The target is a DUF4219 domain-containing protein from Pentapetalae.

Target sequence: MASNTFPLTSPPIFNGENYQLWAVKMQTYLQSFDLWDVVENDSEVPSLLPHPTTTQLKSHSEEKAKKFKAKTCLYSSISEVIFTSIMACDTPKEIWDSLKNEYLGSEKTKLMQVLNLKREFEMQMMNESEGVKEYVNKLITIVNKIRLFGENFSDNKIVEKILVTLPEKYETKISSLEDSKDLSKITVAELIDTLQAVEQRRVIRDEKTTEGAFIAKTSNKSF

Starting minibinder sequence: SPEEQRDEVLAKKLAFILQELNAGLLEEDGVLSDPIREFIEQVLQQGDRSDSPRVRELVRRIRRR

Backbone model:
């Protein structure tokens, strides 16, 4: 708990990833050395009054040194890739705000986009009138977008989604496939081929029943 | 490694300190305040404990100033 959130000897390193976690750890680090107030507030050190006491001189000097100490810590916590984004900053607050503006919004936007894509994937269901290839292409499109954000999304998750969302007419074939193959090793392409065979058999069967039945047809129950 | 990360942090601190000293940004009337001098010395002492050639070179350059 507390020991895992406080680097005891070195500041936490920011490499451009996980900004929010880094920012919490870095704020805690700066607080532990009494440096956070100059980063958060950037208060100007008041000019000395005429004839300051020894105590007033010491306090003034110590407060001015805090900004240098905080800048040193912040500079040392930032990878070289990021350094150019803060080169022009004069104060610890400017450094902090520059990182926040650049990385907080980008990280939050990425997280929201990935979450929305995962929700879209989970909400997919195969329609009764939809072909297997058409349905699987919808799933793959969503997964490819998730993968572009750098998320690991296995093909096995695609296979599992297909199996759970298929209409009942595929259940016999799925049961047969489960009995004969390790579904953790089946490819999406193999599953499509298998399920398309079911579609072909149904087209042939429907042609036979249409030729043999002329009387008003009861509608098939849909799923 | 932890040791390599510590040396990288030290090198960055020392490089920044040297840059600020060379630019004359830390001195008032040619004098470093006691808190700044004490802070720089603390970082230098941490650098003295490092086997990193980069850290040792930076320590040497700061002390020559």
């Amino acid at each position: 708990m507390a020991s895992n959130t406080f680097p005891l000897t070195s500041p936490p390193i920011f490499n451009g990833e996980n900004y929010q976690l880094w920012a919490v750890k870095m704020q805690t680090y700066l607080q532990s050395f009494d440096l956070w107030d100059v980063v958060e507030n950037d208060s100007e050190v008041p000019s000395l009054l005429p004839h300051p006491t020894t105590t007033q001189l010491k306090s003034h000097s110590e407060e001015k040194a805090k900004k240098f100490k905080a800048k040193t810590c912040l500079y040392s916590s930032i990878s070289e890739v990021i350094f150019t984004s803060i080169m022009a900053c004069d104060t610890p607050k400017e450094i902090w705000d520059s990182l926040k503006n650049e990385y907080l919004g980008s990280e939050k936007t990425k997280l929201m986009q990935v979450l929305n894509l995962k929700r879209e994937f989970e909400m997919q269901m195969m329609n009764e009138s939809e072909g297997v290839k058409e349905y699987v292409n919808k799933l793959i499109t969503i997964v490819n977008k998730i993968r572009l954000f750098g998320e690991n999304f296995s093909d096995n998750k695609i296979v599992e989604k297909i199996l759970v969302t298929l209409p009942e007419k595929y259940e016999t074939k799925i049961s047969s496939l489960e009995d004969s193959k390790d579904l953790s090793k089946i490819t999406v392409a193999e599953l499509i081929d298998t399920l398309q065979a079911v579609e072909q058999r149904r087209v042939i069967r429907d042609e036979k029943t249409t030729e043999g039945a002329f009387i008003a047809k009861t509608s098939n129950k849909s799923f | 490694s932890p040791e390599e990360q510590r040396d990288e942090v030290l090198a960055k601190k020392l490089a920044f300190i040297l840059q600020e000293l060379n630019a004359g940004l830390l001195e008032e009337d040619g004098v470093l305040s006691d808190p700044i001098r004490e802070f720089i010395e603390q970082v230098l002492q941490q650098g003295d404990r490092s086997d990193s050639p980069r850290v040792r070179e930076l320590v040497r350059r700061i002390r020559r100033r």

All structures and outcomes described here were predicted by a model, and none was measured experimentally.

## Trial 1

In the starting binder, the initial template, p.Val9Ser (helix 1) with p.Pro35Ala and p.Ile40Leu (helix 2) sharply lowered predicted affinity. Ser9 traded packing on target Pro11 for a hydrogen bond to the target Ser76 backbone. Ala35 kept target Glu62 but lost Ser61, while Leu40, like isoleucine, only grazed target Phe68. Reduced nonpolar packing may explain the decline.

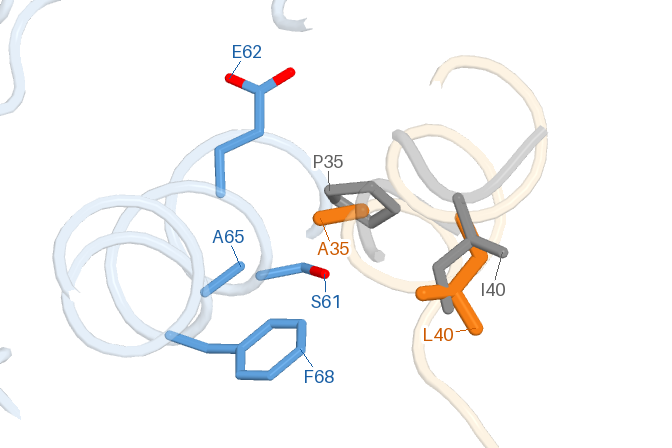
p.Pro35Ala and p.Ile40Leu near target Ser61, Glu62, Ala65 and Phe68, with old side chains gray, new ones orange and target residues blue. Here and below, any dashes link polar atoms that lie close in one sampled model; only those that persist from model to model count as bonds in the text.

## Trial 2

With p.Gln19Trp in helix 1, the modelled interaction got stronger, and this variant became the template. Neither side chain contacted the target consistently, although binder Lys12 gained packing on target Tyr75. The contacts offered no direct explanation for the gain.

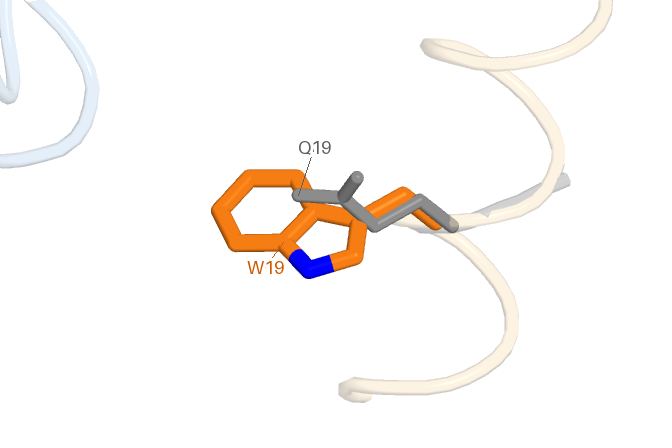
p.Gln19Trp, with no target residue close enough to be drawn.

## Trial 3

Together, p.Phe16Asn (helix 1), p.Phe39Lys and p.Gln42Tyr (helix 2) were predicted to impair binding severely, and no reliable complex emerged. In the template, Phe16 lay against target Phe68, Lys71, Thr72 and Tyr75, and Phe39 against target Phe68, Lys69 and Thr72. Gln42 hydrogen-bonded to the target backbone at Asn4 and Phe6. Replacing both rings with polar groups probably dismantled the hydrophobic center of the interface.

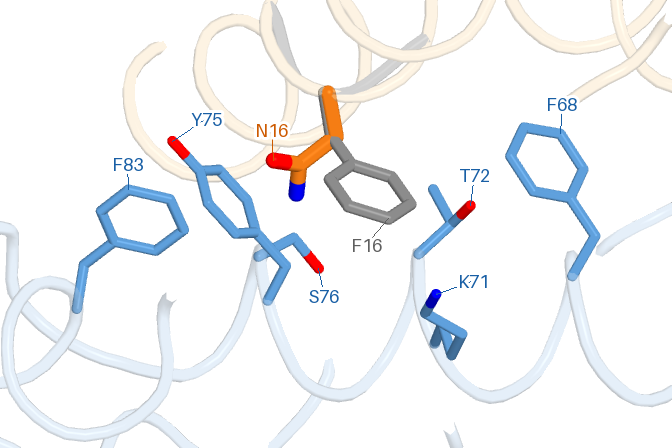
p.Phe16Asn laid onto the earlier design's pose, with target Phe68, Lys71, Thr72 and Tyr75.

## Trial 4

Predicted affinity fell with p.Pro35Ile in helix 2. Proline had rested on target Ser61, Glu62 and Ala65, whereas isoleucine met target Phe33 in a different binding pose. Proline's compact, rigid ring may help seat this end of the helix.

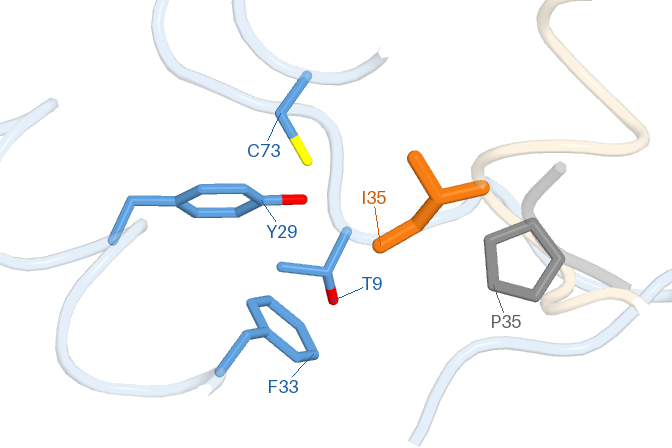
p.Pro35Ile with the old binder laid onto the new pose, near target Thr9, Tyr29, Phe33 and Cys73.

## Trial 5

The combination of p.Lys12Glu (helix 1), p.Pro35Thr and p.Gln46Phe (helix 2) was far inferior by the score and gave no dependable pose. Lys12 had packed on target Tyr75 and Ser76 and donated a hydrogen bond to the target Ile78 backbone, which glutamate cannot ordinarily do. Pro35 was also removed, while Gln46 had only brushed target Pro7 and Leu8. The individual effects could not be separated.

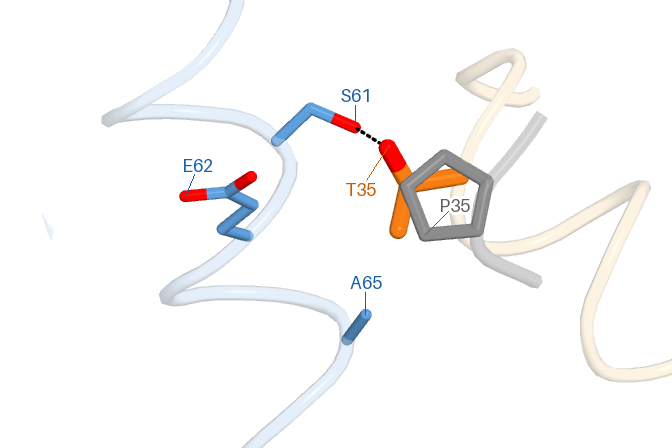
p.Pro35Thr near target Ser61, Glu62 and Ala65.

## Trial 6

Introducing p.Leu26Asn (loop), p.Phe39Tyr and p.Gln42Met (helix 2) weakened the modelled interaction. Asn26 still touched target Phe68, and Tyr39 preserved phenylalanine's contacts, but Met42 lost the hydrogen bonds to the target Asn4 and Phe6 backbone. Binder Ile40 gained target Phe68, while binder Lys12 and Pro35 lost target Tyr75 and Ala65, respectively. The missing bonds, or added polarity beside Phe68, may have been responsible.

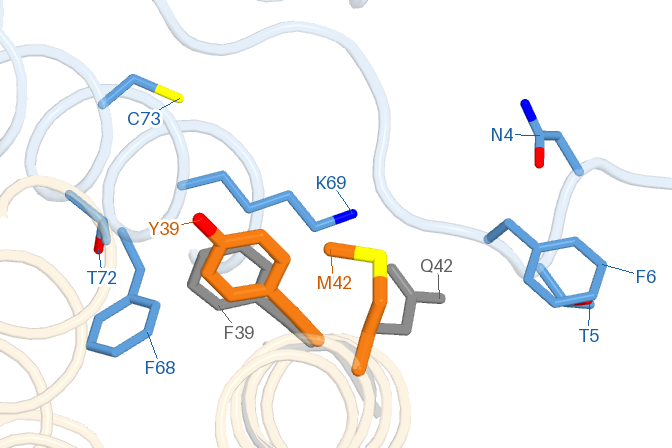
p.Phe39Tyr and p.Gln42Met near target Asn4, Phe6, Phe68, Lys69 and Thr72.

## Trial 7

Predicted affinity dropped steeply with p.Val9Phe and p.Phe16Lys (helix 1) plus p.Phe39Tyr (helix 2), and the binder could not be placed with confidence. Tyr39 had been compatible with a pose in trial 6. Suspicion therefore fell on Lys16, which would bring positive charge beside target Lys71, or on the bulk of Phe9 where valine had met target Pro11.

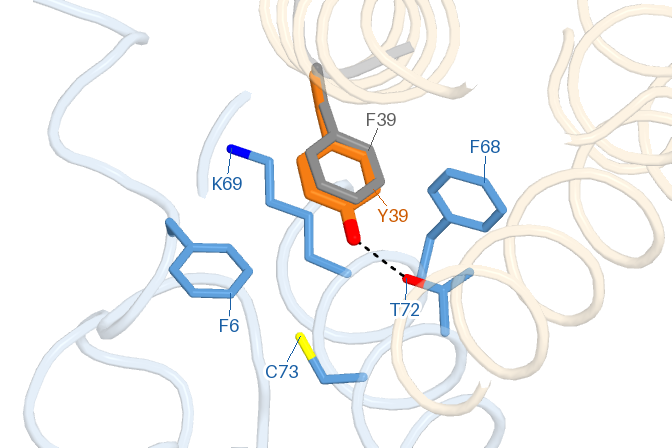
p.Phe39Tyr near target Phe6, Phe68, Lys69 and Thr72.

## Trial 8

The helix 1 substitution p.Lys12Arg was predicted to impair binding. Arginine retained the hydrogen bond to the target Ile78 backbone and the packing on Ser76, but exchanged target Tyr75 for Ser79. In this template, conserving the charge was evidently not enough.

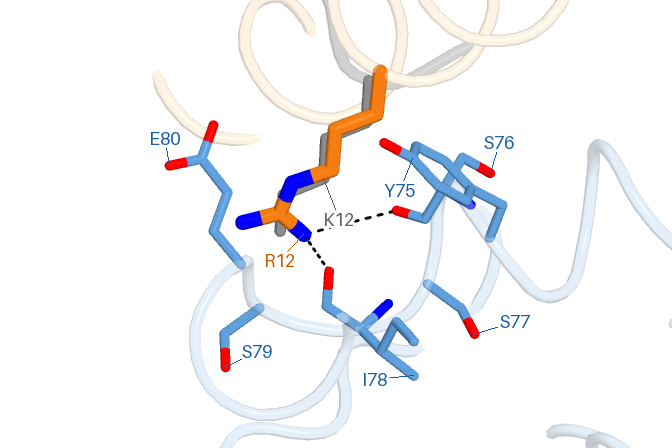
p.Lys12Arg near target Tyr75, Ser76, Ile78 and Ser79.

## Trial 9

The modelled interaction became much weaker with p.Glu20Asp in helix 1. Both residues packed on target Phe68, and binder Lys12 lost target Tyr75, differences that did little to explain so large an effect. Aspartate's shorter reach toward target Lys71 and its lower helix propensity were possible causes.

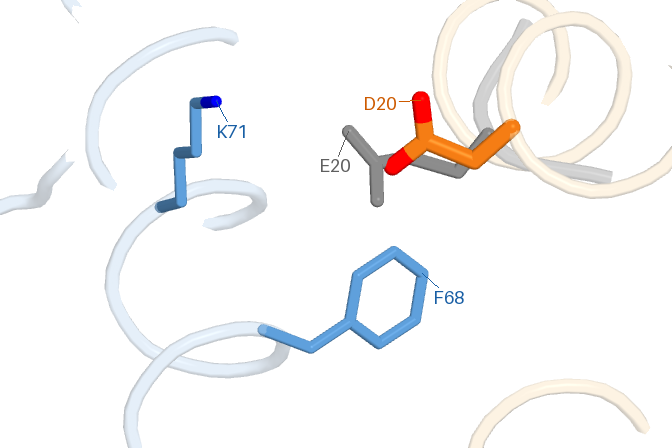
p.Glu20Asp near target Phe68 and Lys71.

## Trial 10

Predicted affinity rose with p.Glu8Gly, p.Lys12Arg and p.Lys13Ala, all in helix 1, and the variant became the template. Position 8 had no stable contact before or after. Arg12 hydrogen-bonded to the target backbone at Ser76 as well as Ile78, and Ala13 only skimmed target Thr72 and Ser76, where lysine had packed. Binder Ile40 and Gln46 gained target Phe68 and Pro7, respectively, and binder Arg54 formed a salt bridge with target Glu80.

Because Arg12 alone had been unfavorable, the accompanying substitutions appeared necessary. Ala13 may have made room, and Gly8 removed a negative charge that lay near target Glu80 in the starting design.

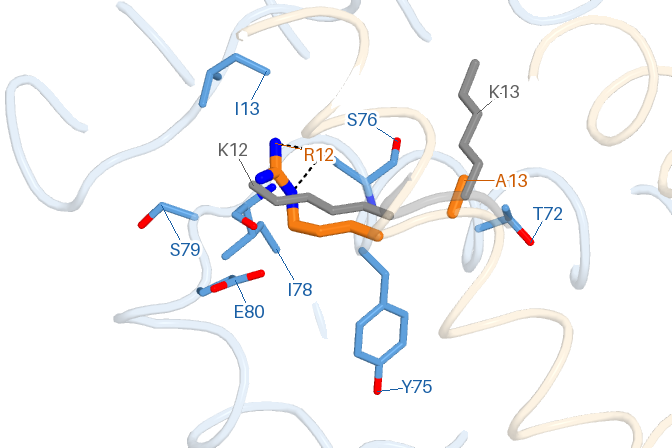
p.Lys12Arg and p.Lys13Ala near target Thr72, Tyr75, Ser76, Ile78 and Glu80.

## Trial 11

A variant carrying p.Ala13Arg (helix 1), p.Glu28Arg (loop) and p.Ile40Met (helix 2) was inferior by the score. Arg13 packed on target Phe6, Thr72 and Ser76 and hydrogen-bonded to Tyr29, Ser76 and the Pro7 backbone. However, Arg28 gave up the salt bridge with target Lys64, Met40 left target Phe68, and binder Gln46 lost target Pro7. These losses may have outweighed the new contacts.

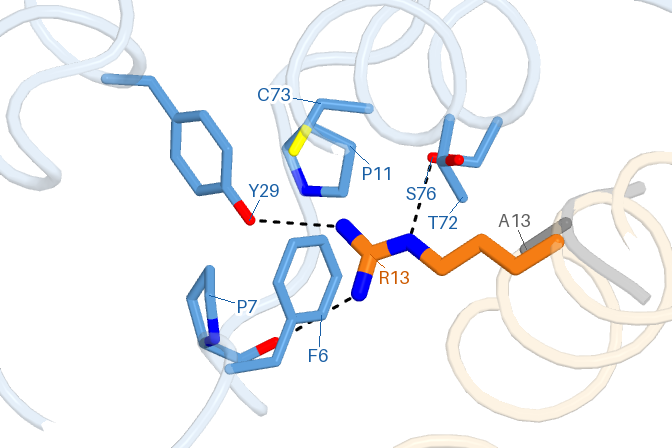
p.Ala13Arg near target Phe6, Pro7, Tyr29, Thr72 and Ser76.

## Trial 12

With p.Gln5Glu in helix 1, predicted affinity was essentially unchanged, and the template was retained. Glutamate packed on target Ile13, which glutamine had scarcely reached, but this nonpolar partner offered nothing to the added charge.

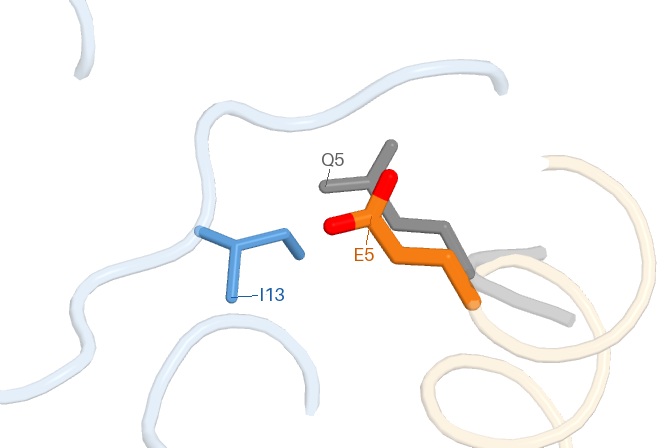
p.Gln5Glu near target Ile13.

## Trial 13

Combining p.Gln5Glu and p.Ile17Thr (helix 1) with p.Asp51Arg (loop) was predicted to improve binding, yielding a new template. Glu5 again met target Ile13, Thr17 kept target Phe68 but released Thr72, and position 51 remained without a lasting contact. Binder Gln46 lost target Pro7, while binder Arg6 gained packing on target Leu8 and hydrogen bonds to the Pro7 and Leu8 backbone. This grip on the target's N-terminal loop may explain the gain. Glu5 alone had been neutral, and the other substitutions were not isolated.

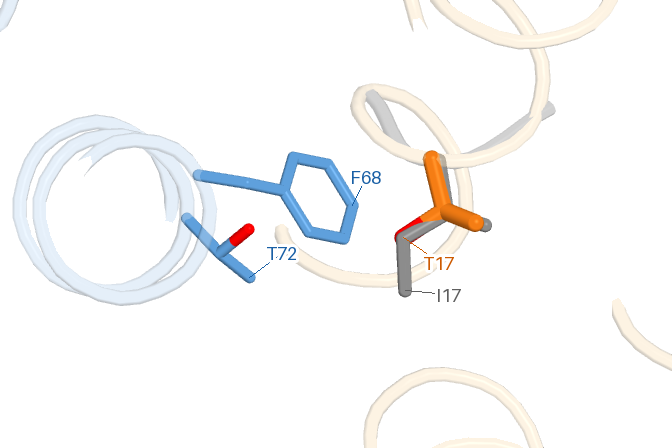
p.Ile17Thr near target Phe68 and Thr72.

## Trial 14

The modelled interaction weakened with p.Arg12Lys (helix 1) and the loop substitutions p.Leu26Asp and p.Glu28Asp. Lys12 kept the backbone hydrogen bond to target Ile78 but not to Ser76, and Asp26 withdrew from target Phe68. Asp28 preserved the salt bridge to target Lys64 but lost a hydrogen bond to His60. Binder Arg6 also released target Pro7 and Leu8, so several losses may have accumulated.

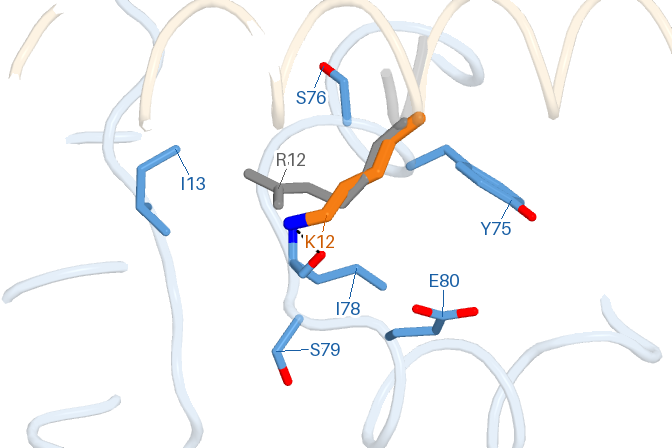
p.Arg12Lys near target Tyr75, Ser76 and Ile78.

## Trial 15

Substitutions p.Val9Gln (helix 1), p.Ser33Asp (loop) and p.Pro35Glu (helix 2) caused a large fall in predicted affinity. Gln9 replaced valine's packing on target Phe6 and Pro11 with contacts to Thr9, Ile13 and Ser76 and a hydrogen bond to the Pro11 backbone. Asp33 gained a hydrogen bond to target Ser61. Glu35 left target Ala65 and formed salt bridges with Lys58 and Lys69, but lay near the like-charged Glu62. Binder Arg6 shifted from target Pro7 and Leu8 to Thr9. The added polar contacts apparently failed to offset the lost packing and the repulsion.

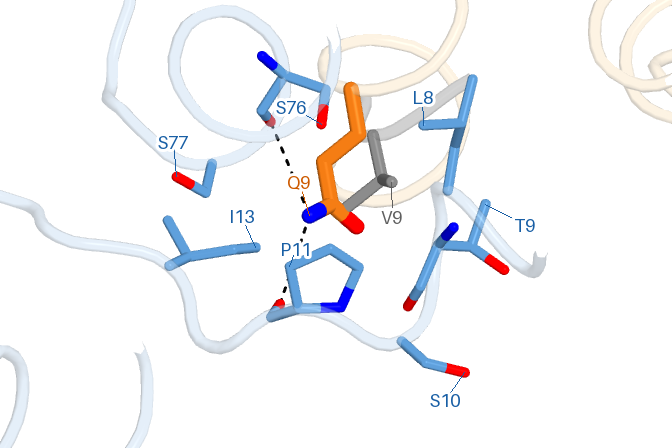
p.Val9Gln near target Thr9, Pro11, Ile13 and Ser76.

## Trial 16

In helix 2, p.Ile36Gln was predicted to impair binding greatly. Isoleucine had packed on target Ala65 and Phe68, whereas glutamine kept only Ala65. Binder Phe39 and Val43 gained target Pro7 and Leu8, respectively, as binder Arg6 lost both. A polar amide was probably a poor substitute for hydrocarbon against the Phe68 ring.

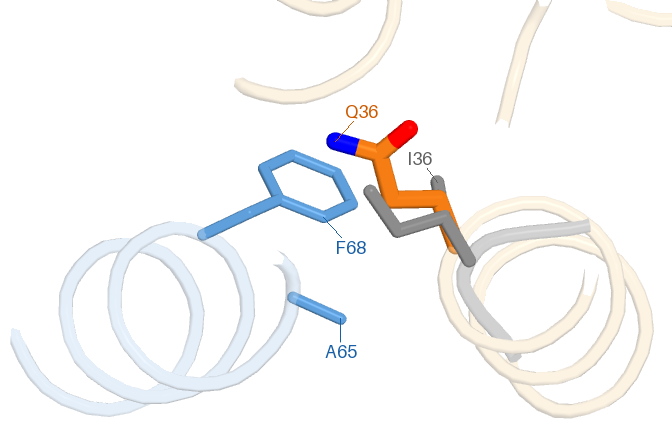
p.Ile36Gln near target Ala65 and Phe68.

## Final design

The trial 13 variant was the best overall, with a confidently modelled interface and much higher predicted affinity than the start. It carried p.Gln5Glu, p.Glu8Gly, p.Lys12Arg, p.Lys13Ala, p.Ile17Thr, p.Gln19Trp and p.Asp51Arg.

Final sequence: SPEEERDGVLARALAFTLWELNAGLLEEDGVLSDPIREFIEQVLQQGDRSRSPRVRELVRRIRRR

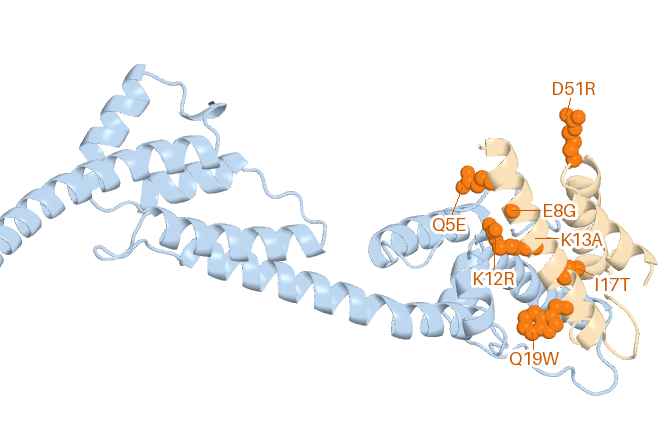
The final complex, with the target pale blue, the binder pale orange and side chains differing from the start as orange spheres.

The predictions favored a largely hydrophobic enclosure of target Phe68, built from aromatic Phe16 and Phe39 and aliphatic Leu26, Ile36 and Ile40 of the binder, with Thr17 tolerated. Binder Val9 and Ala13 supplied small nonpolar surfaces against target Phe6, and Pro35 sat against target Ala65. Binder Trp19 packed on target Tyr75 and Met87 in the final model.

Around this core, the predictions favored long polar side chains. Binder Arg6 bonded to the target backbone at Pro7 and Leu8, and Arg12 at Ser76 and Ile78, although Arg12 appeared in an improved design only alongside Gly8 and Ala13. Binder Glu20 and Glu28 paired with target Lys71 and Lys64, respectively.

The clearest changes to avoid, each tested alone, were glutamine at binder position 36, aspartate at 20 and isoleucine at 35. Every variant replacing Val9, Phe16, Leu26, Glu28 or Phe39 also had lower predicted affinity, though these were tested only in combinations.